# Side-chain variants of a minibinder against cingulin

The target was cingulin from Enterococcus.

Target sequence: MDKNNYDQERARYNRLILENENKSDSLKQEQRKVEEHLYQLKEDLQRGYRTLTMLNEEEKSTENQKIHQNQQQEDEQEYFFRRQIQGLEEAFTESYSSAKKVLEKETEELYRKRGDIPWD

Starting binder: SVDEPLVAFFKPALKAMKKELKKAQKNLKEEEKKVKKRGIPDKELEGLIAAEKMAKEIVKLIEELIKKHE

Co-folded model of the target and the binder:
């Protein structure tokens, strides 16, 4: 009776540990997908503004000041959005790190509780 | 659960990015009006189009993440 109950309790902790390991793997995979998506958006942004830079450089008009103002405004817009994406990347990294740390602490506690179960 | 900390970050981020999307859409509309009035081809707008598309995709990404973890 007592040994059978201890074995069942250990099995329950083993299942909980496996669940936490699966959650951690899922978070790592999700974070990788988010980071890849943001990287692709940054490349798309850069490509769009590169096209504008090329068009401004090809234009030979008598309004050189206006072309310079357009290019400067476009550079500031690109810089602003690039900063927004980078800030978001950093915040995602911090959020996923915090969630993974919670799972790590939970798993350590589960191992400790499992280890406290008598063998007899 | 770990869902609560993630959603707690995602919701304010979604609100901020929706605000940025509105700004990008306004900027694009204003520039389109200037281009149409002057008769210049829409190619000058390619950067603003890219920025608006980017903001839309980020909003969509965050909405999907919220749905996954709520």

None of these binders was made or assayed, and all structures and binding effects are predictions.

## The middle and start of helix 2

Applied to the starting binder, I58L was predicted to be binding-neutral. Binder Ile58, in helix 2, had rested against target Leu38, Leu41 and Leu88. Leucine lost Leu38 but kept the others, suggesting that a branched side chain of the same size served this hydrophobic patch equally well. The starting binder remained the running best.

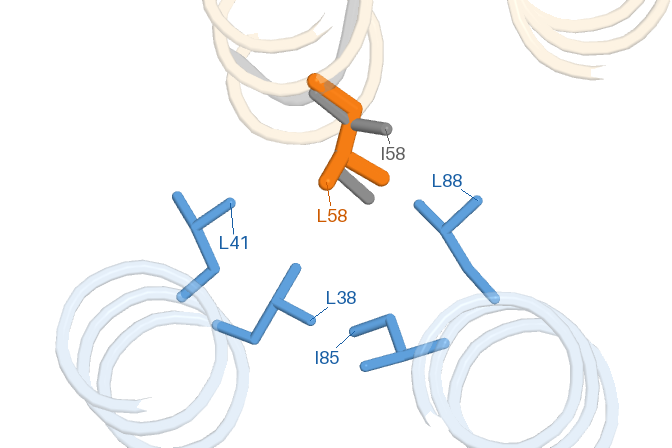
I58L beside target Leu38, Leu41, Ile85 and Leu88, with the old side chain gray, the new one orange and target residues blue. In every panel, a dashed line is a polar contact in that particular model; the text counts only contacts that most of the models share.

The binder bearing D42L was predicted to hold the target better than the running best. Neither side chain at this early helix 2 position made a steady target contact. Elsewhere, the backbone of binder Gly47 gained a hydrogen bond to target Tyr49, while binder Glu20 lost target Phe80, so the benefit may have been indirect. D42L was carried forward.

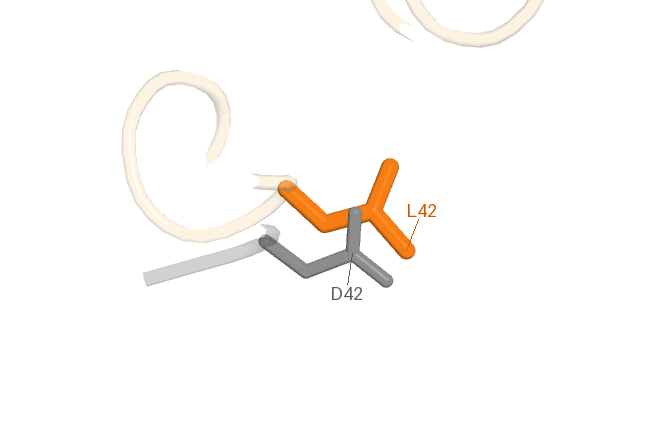
D42L, with no target residue near enough to be drawn.

With A51L, the binder was expected to bind as before. In helix 2, Ala51 had touched only target Phe81, whereas leucine also reached Leu45, Tyr49 and Gln77. However, binder Ile58 lost target Leu41 and Leu88, and binder Glu46 lost target Leu52. The extra bulk apparently traded packing in one place for packing in another, and alanine stayed.

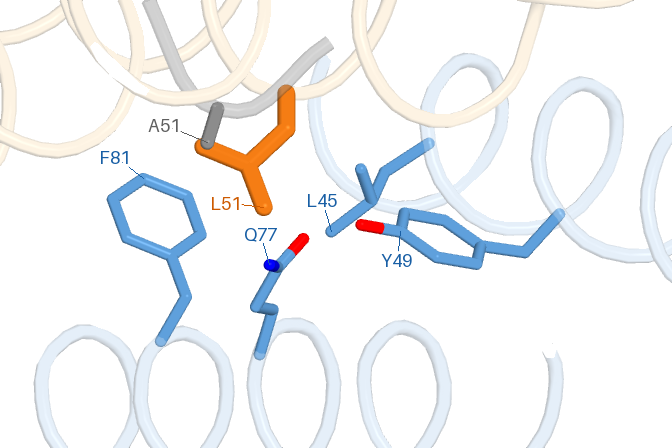
A51L among target Leu45, Tyr49, Gln77 and Phe81.

I58M was evaluated next, and its predicted effect on binding was unfavorable. Methionine kept target Leu88 but exchanged Leu41 for Ile85. Since leucine had been tolerated, this patch may prefer a branched side chain to a flexible, linear one. Ile58 was retained.

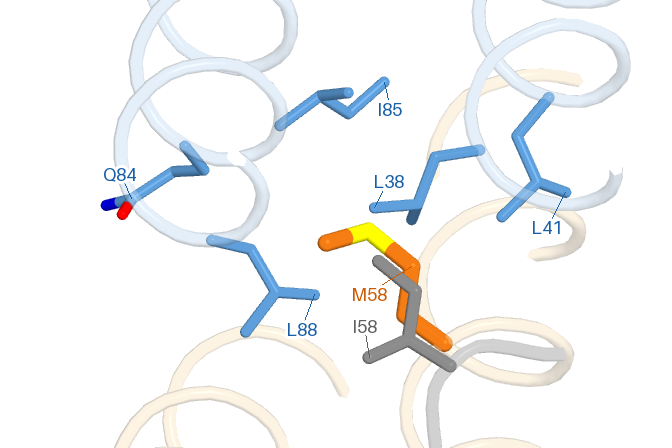
I58M with target Leu38, Leu41, Ile85 and Leu88.

## The amino terminus and the length of helix 2

Applied to the running best, V2F/P12A favored binding in the model. At the start of helix 1, Val2 had contacted target Lys23, Ala99, Val102 and Leu103. Phenylalanine kept Lys23 and Leu103 and reached target Leu27 in place of the others. Binder position 12 had no steady contact either way, although replacing proline generally stabilizes a helix. Their contributions could not be separated, and both mutations were carried forward.

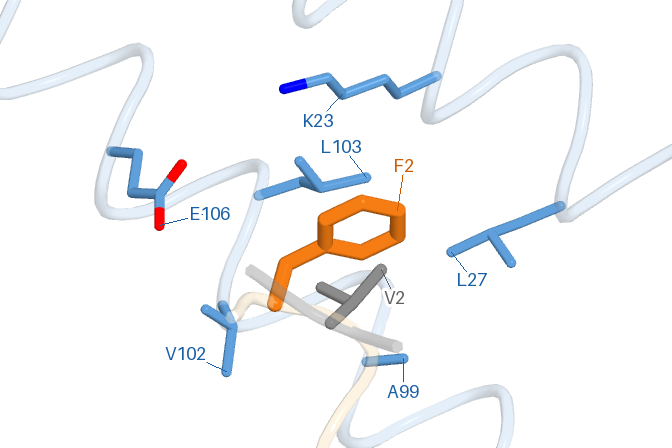
V2F near target Lys23, Leu27, Ala99, Val102 and Leu103.

The variant bearing K60A was computed to bind about as well as the running best. Neither lysine nor alanine at this helix 2 position steadily engaged the target, which probably explained the indifference. The mutation was not kept.

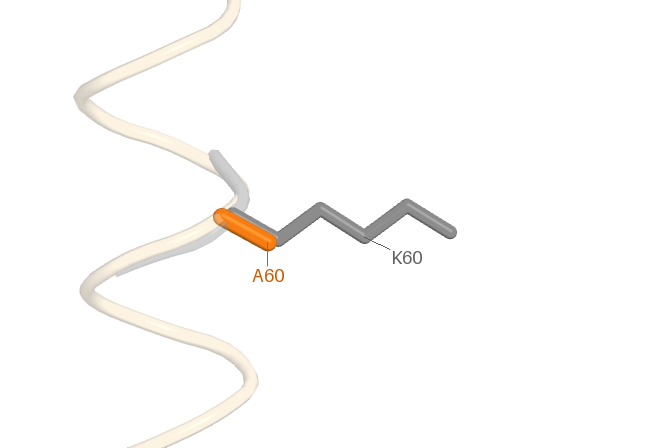
K60A, with no target residue within drawing distance.

With I62Y/K68E in helix 2, the binder was predicted to bind far less readily. Tyr62 touched target Phe92, as isoleucine had. Binder Lys68 had formed a salt bridge with target Glu30, whereas Glu68 made no lasting contact. Charge reversal was a plausible cause, but the bulkier, more polar tyrosine could also have contributed. Both were discarded.

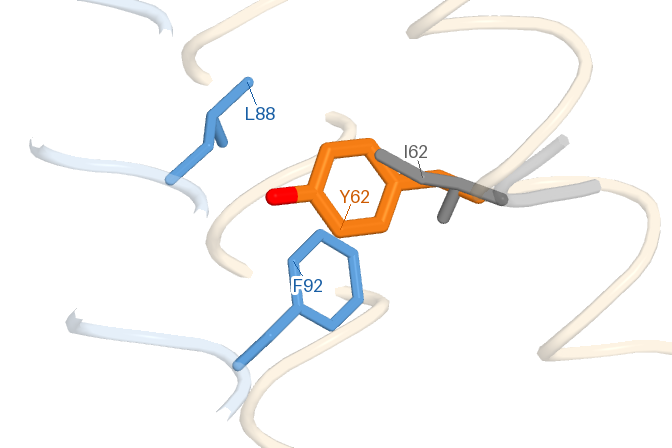
I62Y beside target Leu88 and Phe92.

When K43M was evaluated, the binding prediction was neutral. Near the start of helix 2, methionine lay against target Leu55 just as lysine had, suggesting that lysine's hydrocarbon stem already supplied a similar surface. Lys43 stayed.

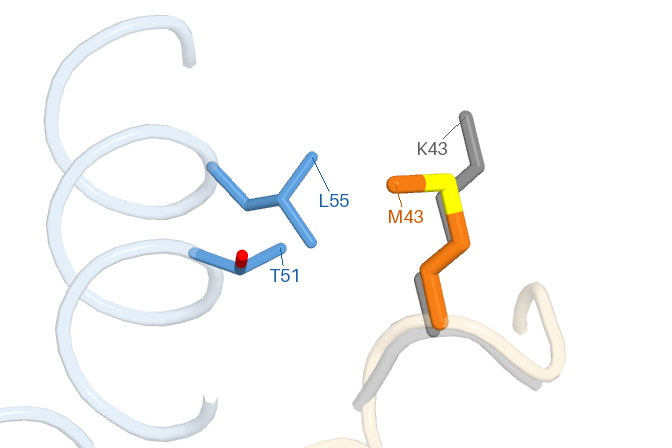
K43M beside target Thr51 and Leu55.

Applied to the running best, I58V/L65V strongly disfavored predicted binding. Binder Ile58 had leaned on target Ile85 and Leu88, and binder Leu65 on target Glu30, Val34 and Phe92. Both valines only grazed the target. They were probably too short to fill these sites, although the cost could not be divided between them. Neither was kept.

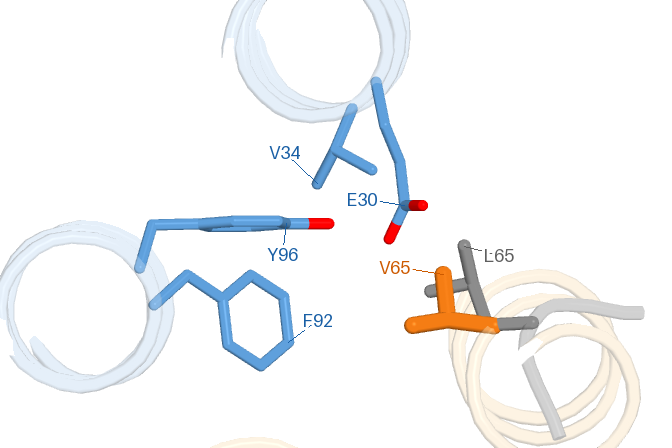
L65V with target Glu30, Val34, Phe92 and Tyr96.

The binder bearing E46Y was expected to hold the target about as well as the running best. Glu46, in helix 2, had touched target Leu52, and tyrosine extended that contact to Leu55. Covering more of this nonpolar surface brought no evident advantage, so glutamate remained.

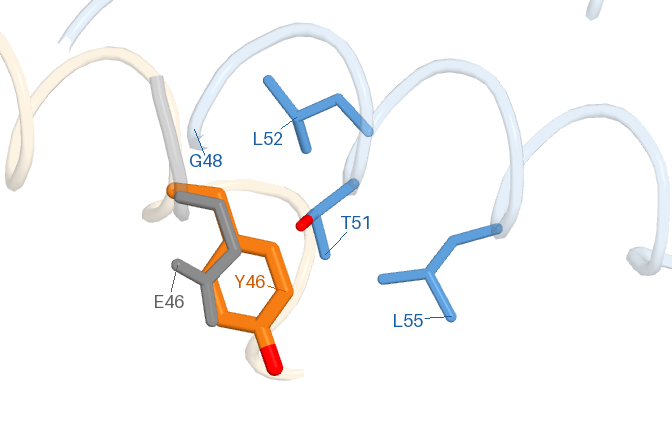
E46Y near target Gly48, Thr51, Leu52 and Leu55.

## The hydrophobic face of helix 1

With F9Y, the modelled binder engaged the target less readily. Binder Phe9 had sat against target Ala91, Phe92 and Ser95. Tyrosine lost Ser95, while binder Ile58 and Leu65 lost target Ile85 and Phe92, respectively. The added hydroxyl may have unsettled this largely nonpolar region, even though binder Gly47 regained a backbone hydrogen bond to target Tyr49 that had disappeared with V2F/P12A. Phe9 was retained.

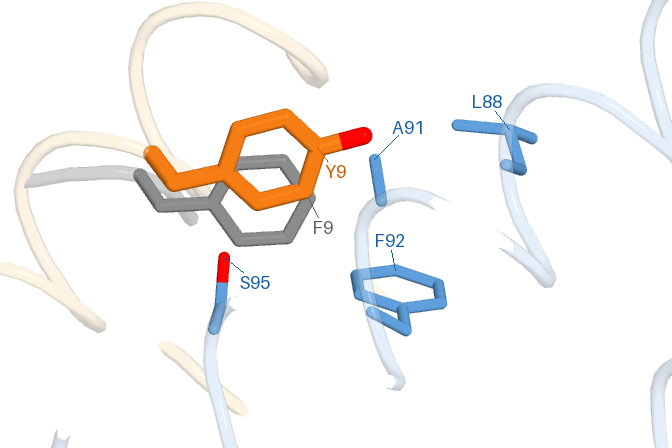
F9Y against target Leu88, Ala91, Phe92 and Ser95.

F10L/K43D was assessed, and its computed effect on binding was neutral. Binder Phe10 had contacted target Phe92 and Tyr96, but leucine kept only Phe92. Binder Asp43 merely brushed target Leu52 and Leu55, where lysine had rested on Leu55. These thinner contacts did not explain the unchanged outcome, and the pair was not adopted.

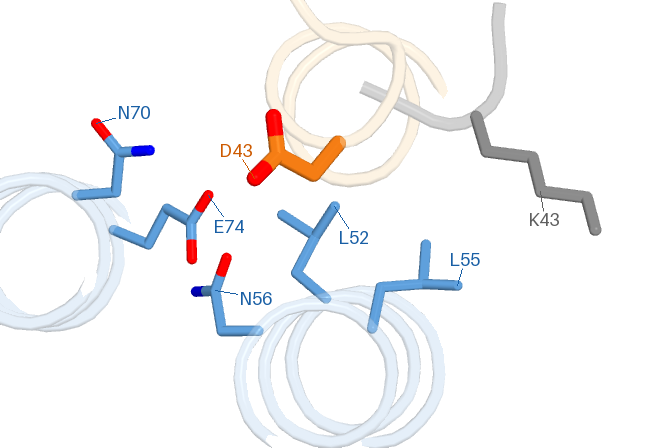
K43D, with the old binder superimposed on the new pose, near target Leu52, Leu55 and Asn56.

Applied to the running best, F9H/K43R was predicted to disfavor binding. Binder His9 kept target Ser95 but lost Ala91 and Phe92. Binder Arg43 kept target Leu55, adding Leu52 and a hydrogen bond to Asn56. Given the earlier sensitivity of position 9 and tolerance of position 43, the smaller, more polar ring was the likelier cause, though it was not tested alone. Neither mutation was kept.

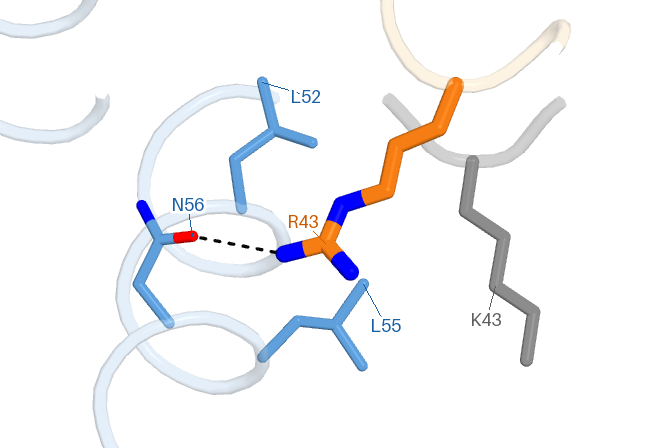
K43R with target Leu52, Leu55 and Asn56.

The variant bearing L6M bound worse than the running best in the prediction. Binder Leu6 had contacted target Ser95 and Tyr96, while methionine touched Leu27, Tyr96 and Ala99. The contacts gave no clear reason for the decline, although ordering a flexible methionine may have carried a cost. Leucine stayed.

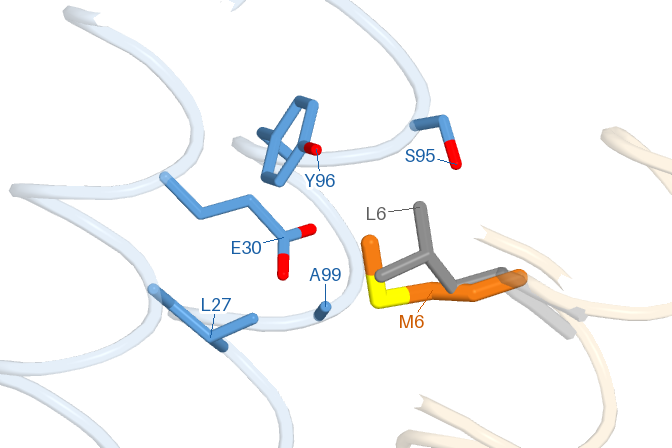
L6M among target Leu27, Ser95, Tyr96 and Ala99.

## Contacts along the target from Lys23 to Leu45

With E57Q, the binder was predicted to bind much as before. Both side chains at this helix 2 position lay against target Leu41, so the contact apparently did not depend on charge. The running best was unchanged.

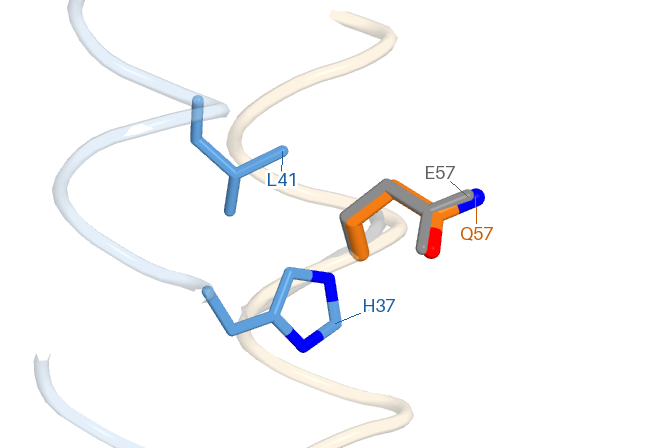
E57Q beside target His37 and Leu41.

F2W was evaluated, and the expected effect on binding was neutral. Like phenylalanine, tryptophan at the tip of helix 1 met target Lys23, Leu27 and Leu103. The larger ring found no new partner, and Phe2 was retained.

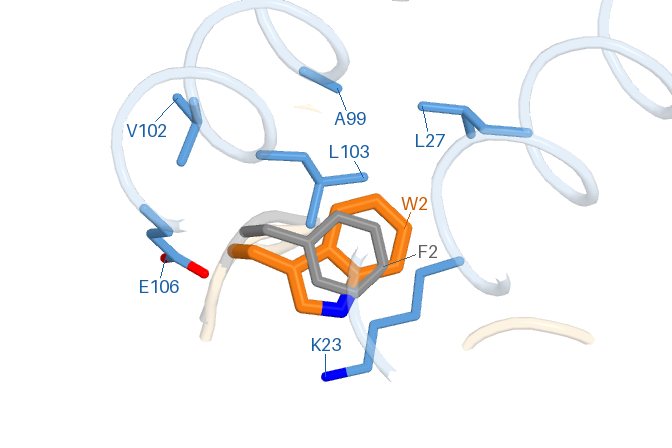
F2W near target Lys23, Leu27 and Leu103.

Introduced into the running best, A50P/L65V disfavored modelled binding. Binder position 50 moved from target Leu45 to Asp44, while Val65 lost leucine's contacts with target Val34 and Phe92 and only skimmed Glu30 and Tyr96. The binder also shifted on the target. Proline may have distorted helix 2, and valine may have underfilled its site. Both were rejected.

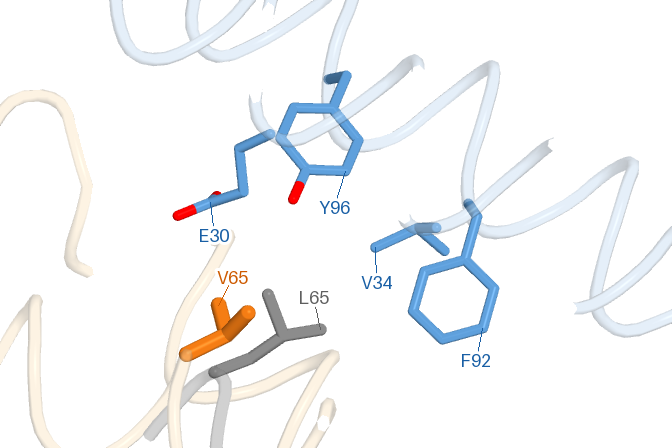
L65V facing target Glu30, Val34, Phe92 and Tyr96.

The binder bearing L65Q was predicted to hold the target far worse than the running best. Glutamine kept target Val34 but lost Glu30 and Phe92. Binder Ile62 also left target Phe92, and the salt bridge from binder Lys68 to target Glu30 disappeared. Consistent with both variants containing Val65, this suggested a need for leucine's reach as well as its nonpolar character. Leu65 stayed.

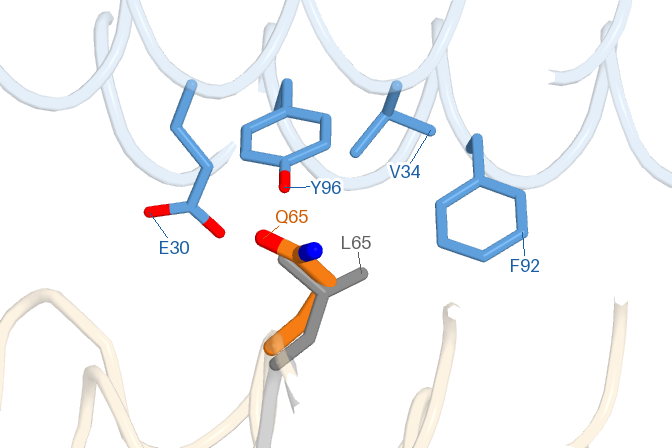
L65Q with target Glu30, Val34, Phe92 and Tyr96.

## The middle of helix 1

With E20I, the binder was predicted to bind far more readily. Binder Glu20 had scarcely reached target Gln84, whereas isoleucine settled against both Phe81 and Gln84. The binder shifted, bringing its Ala13 onto target Phe92 and its Lys23 onto target Phe80, while its Lys43 and Glu46 left target Leu55 and Leu52. Replacing a charge with a hydrophobic group probably let helix 1 lie more comfortably against this aromatic surface. E20I was carried forward.

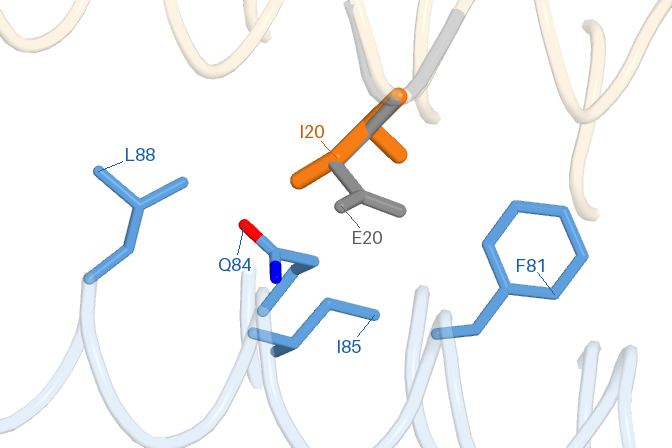
E20I, with the old binder superimposed on the new pose, near target Phe81, Gln84, Ile85 and Leu88.

## The whole interface

The best design overall carried V2F/P12A/E20I/D42L. It was predicted to bind far better than the starting binder, and its interface was modelled with confidence.

Final binder: SFDEPLVAFFKAALKAMKKILKKAQKNLKEEEKKVKKRGIPLKELEGLIAAEKMAKEIVKLIEELIKKHE

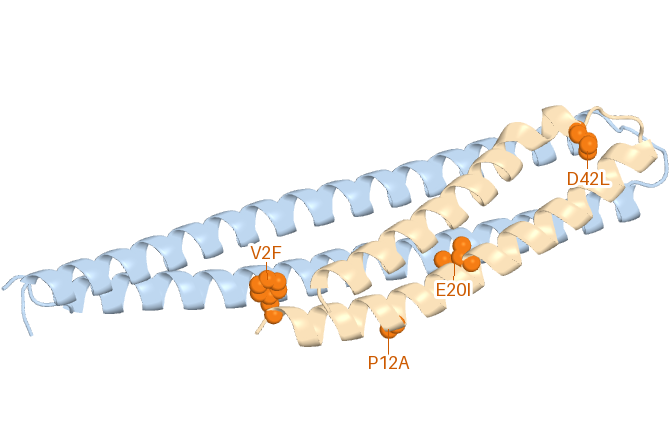
The final complex, with the target pale blue, the binder pale orange and side chains that differ from the start as orange spheres.

The predictions favored a binder that presented hydrophobic side chains from both helices. On helix 1, they favored isoleucine at position 20 against target Phe81 and Gln84, phenylalanine at 9 against target Ala91 and Phe92, and leucine at 6. Binder Phe2 and Ala12 were favored as a pair, with tryptophan an equal alternative at 2. On helix 2, the preferences were isoleucine or leucine at 58 against the patch around target Leu41, leucine at 65, and probably lysine at 68 opposite target Glu30. Binder Leu42 helped without a steady contact.

The predictions argued against glutamine at 65, tyrosine at 9 and methionine at 6 or 58. Paired mutations also cast doubt on valine at 58 or 65, histidine at 9, proline at 50, tyrosine at 62 and glutamate at 68. Extra bulk at 46 or 51 brought no predicted gain, so the fit of a side chain appeared to matter more than its size.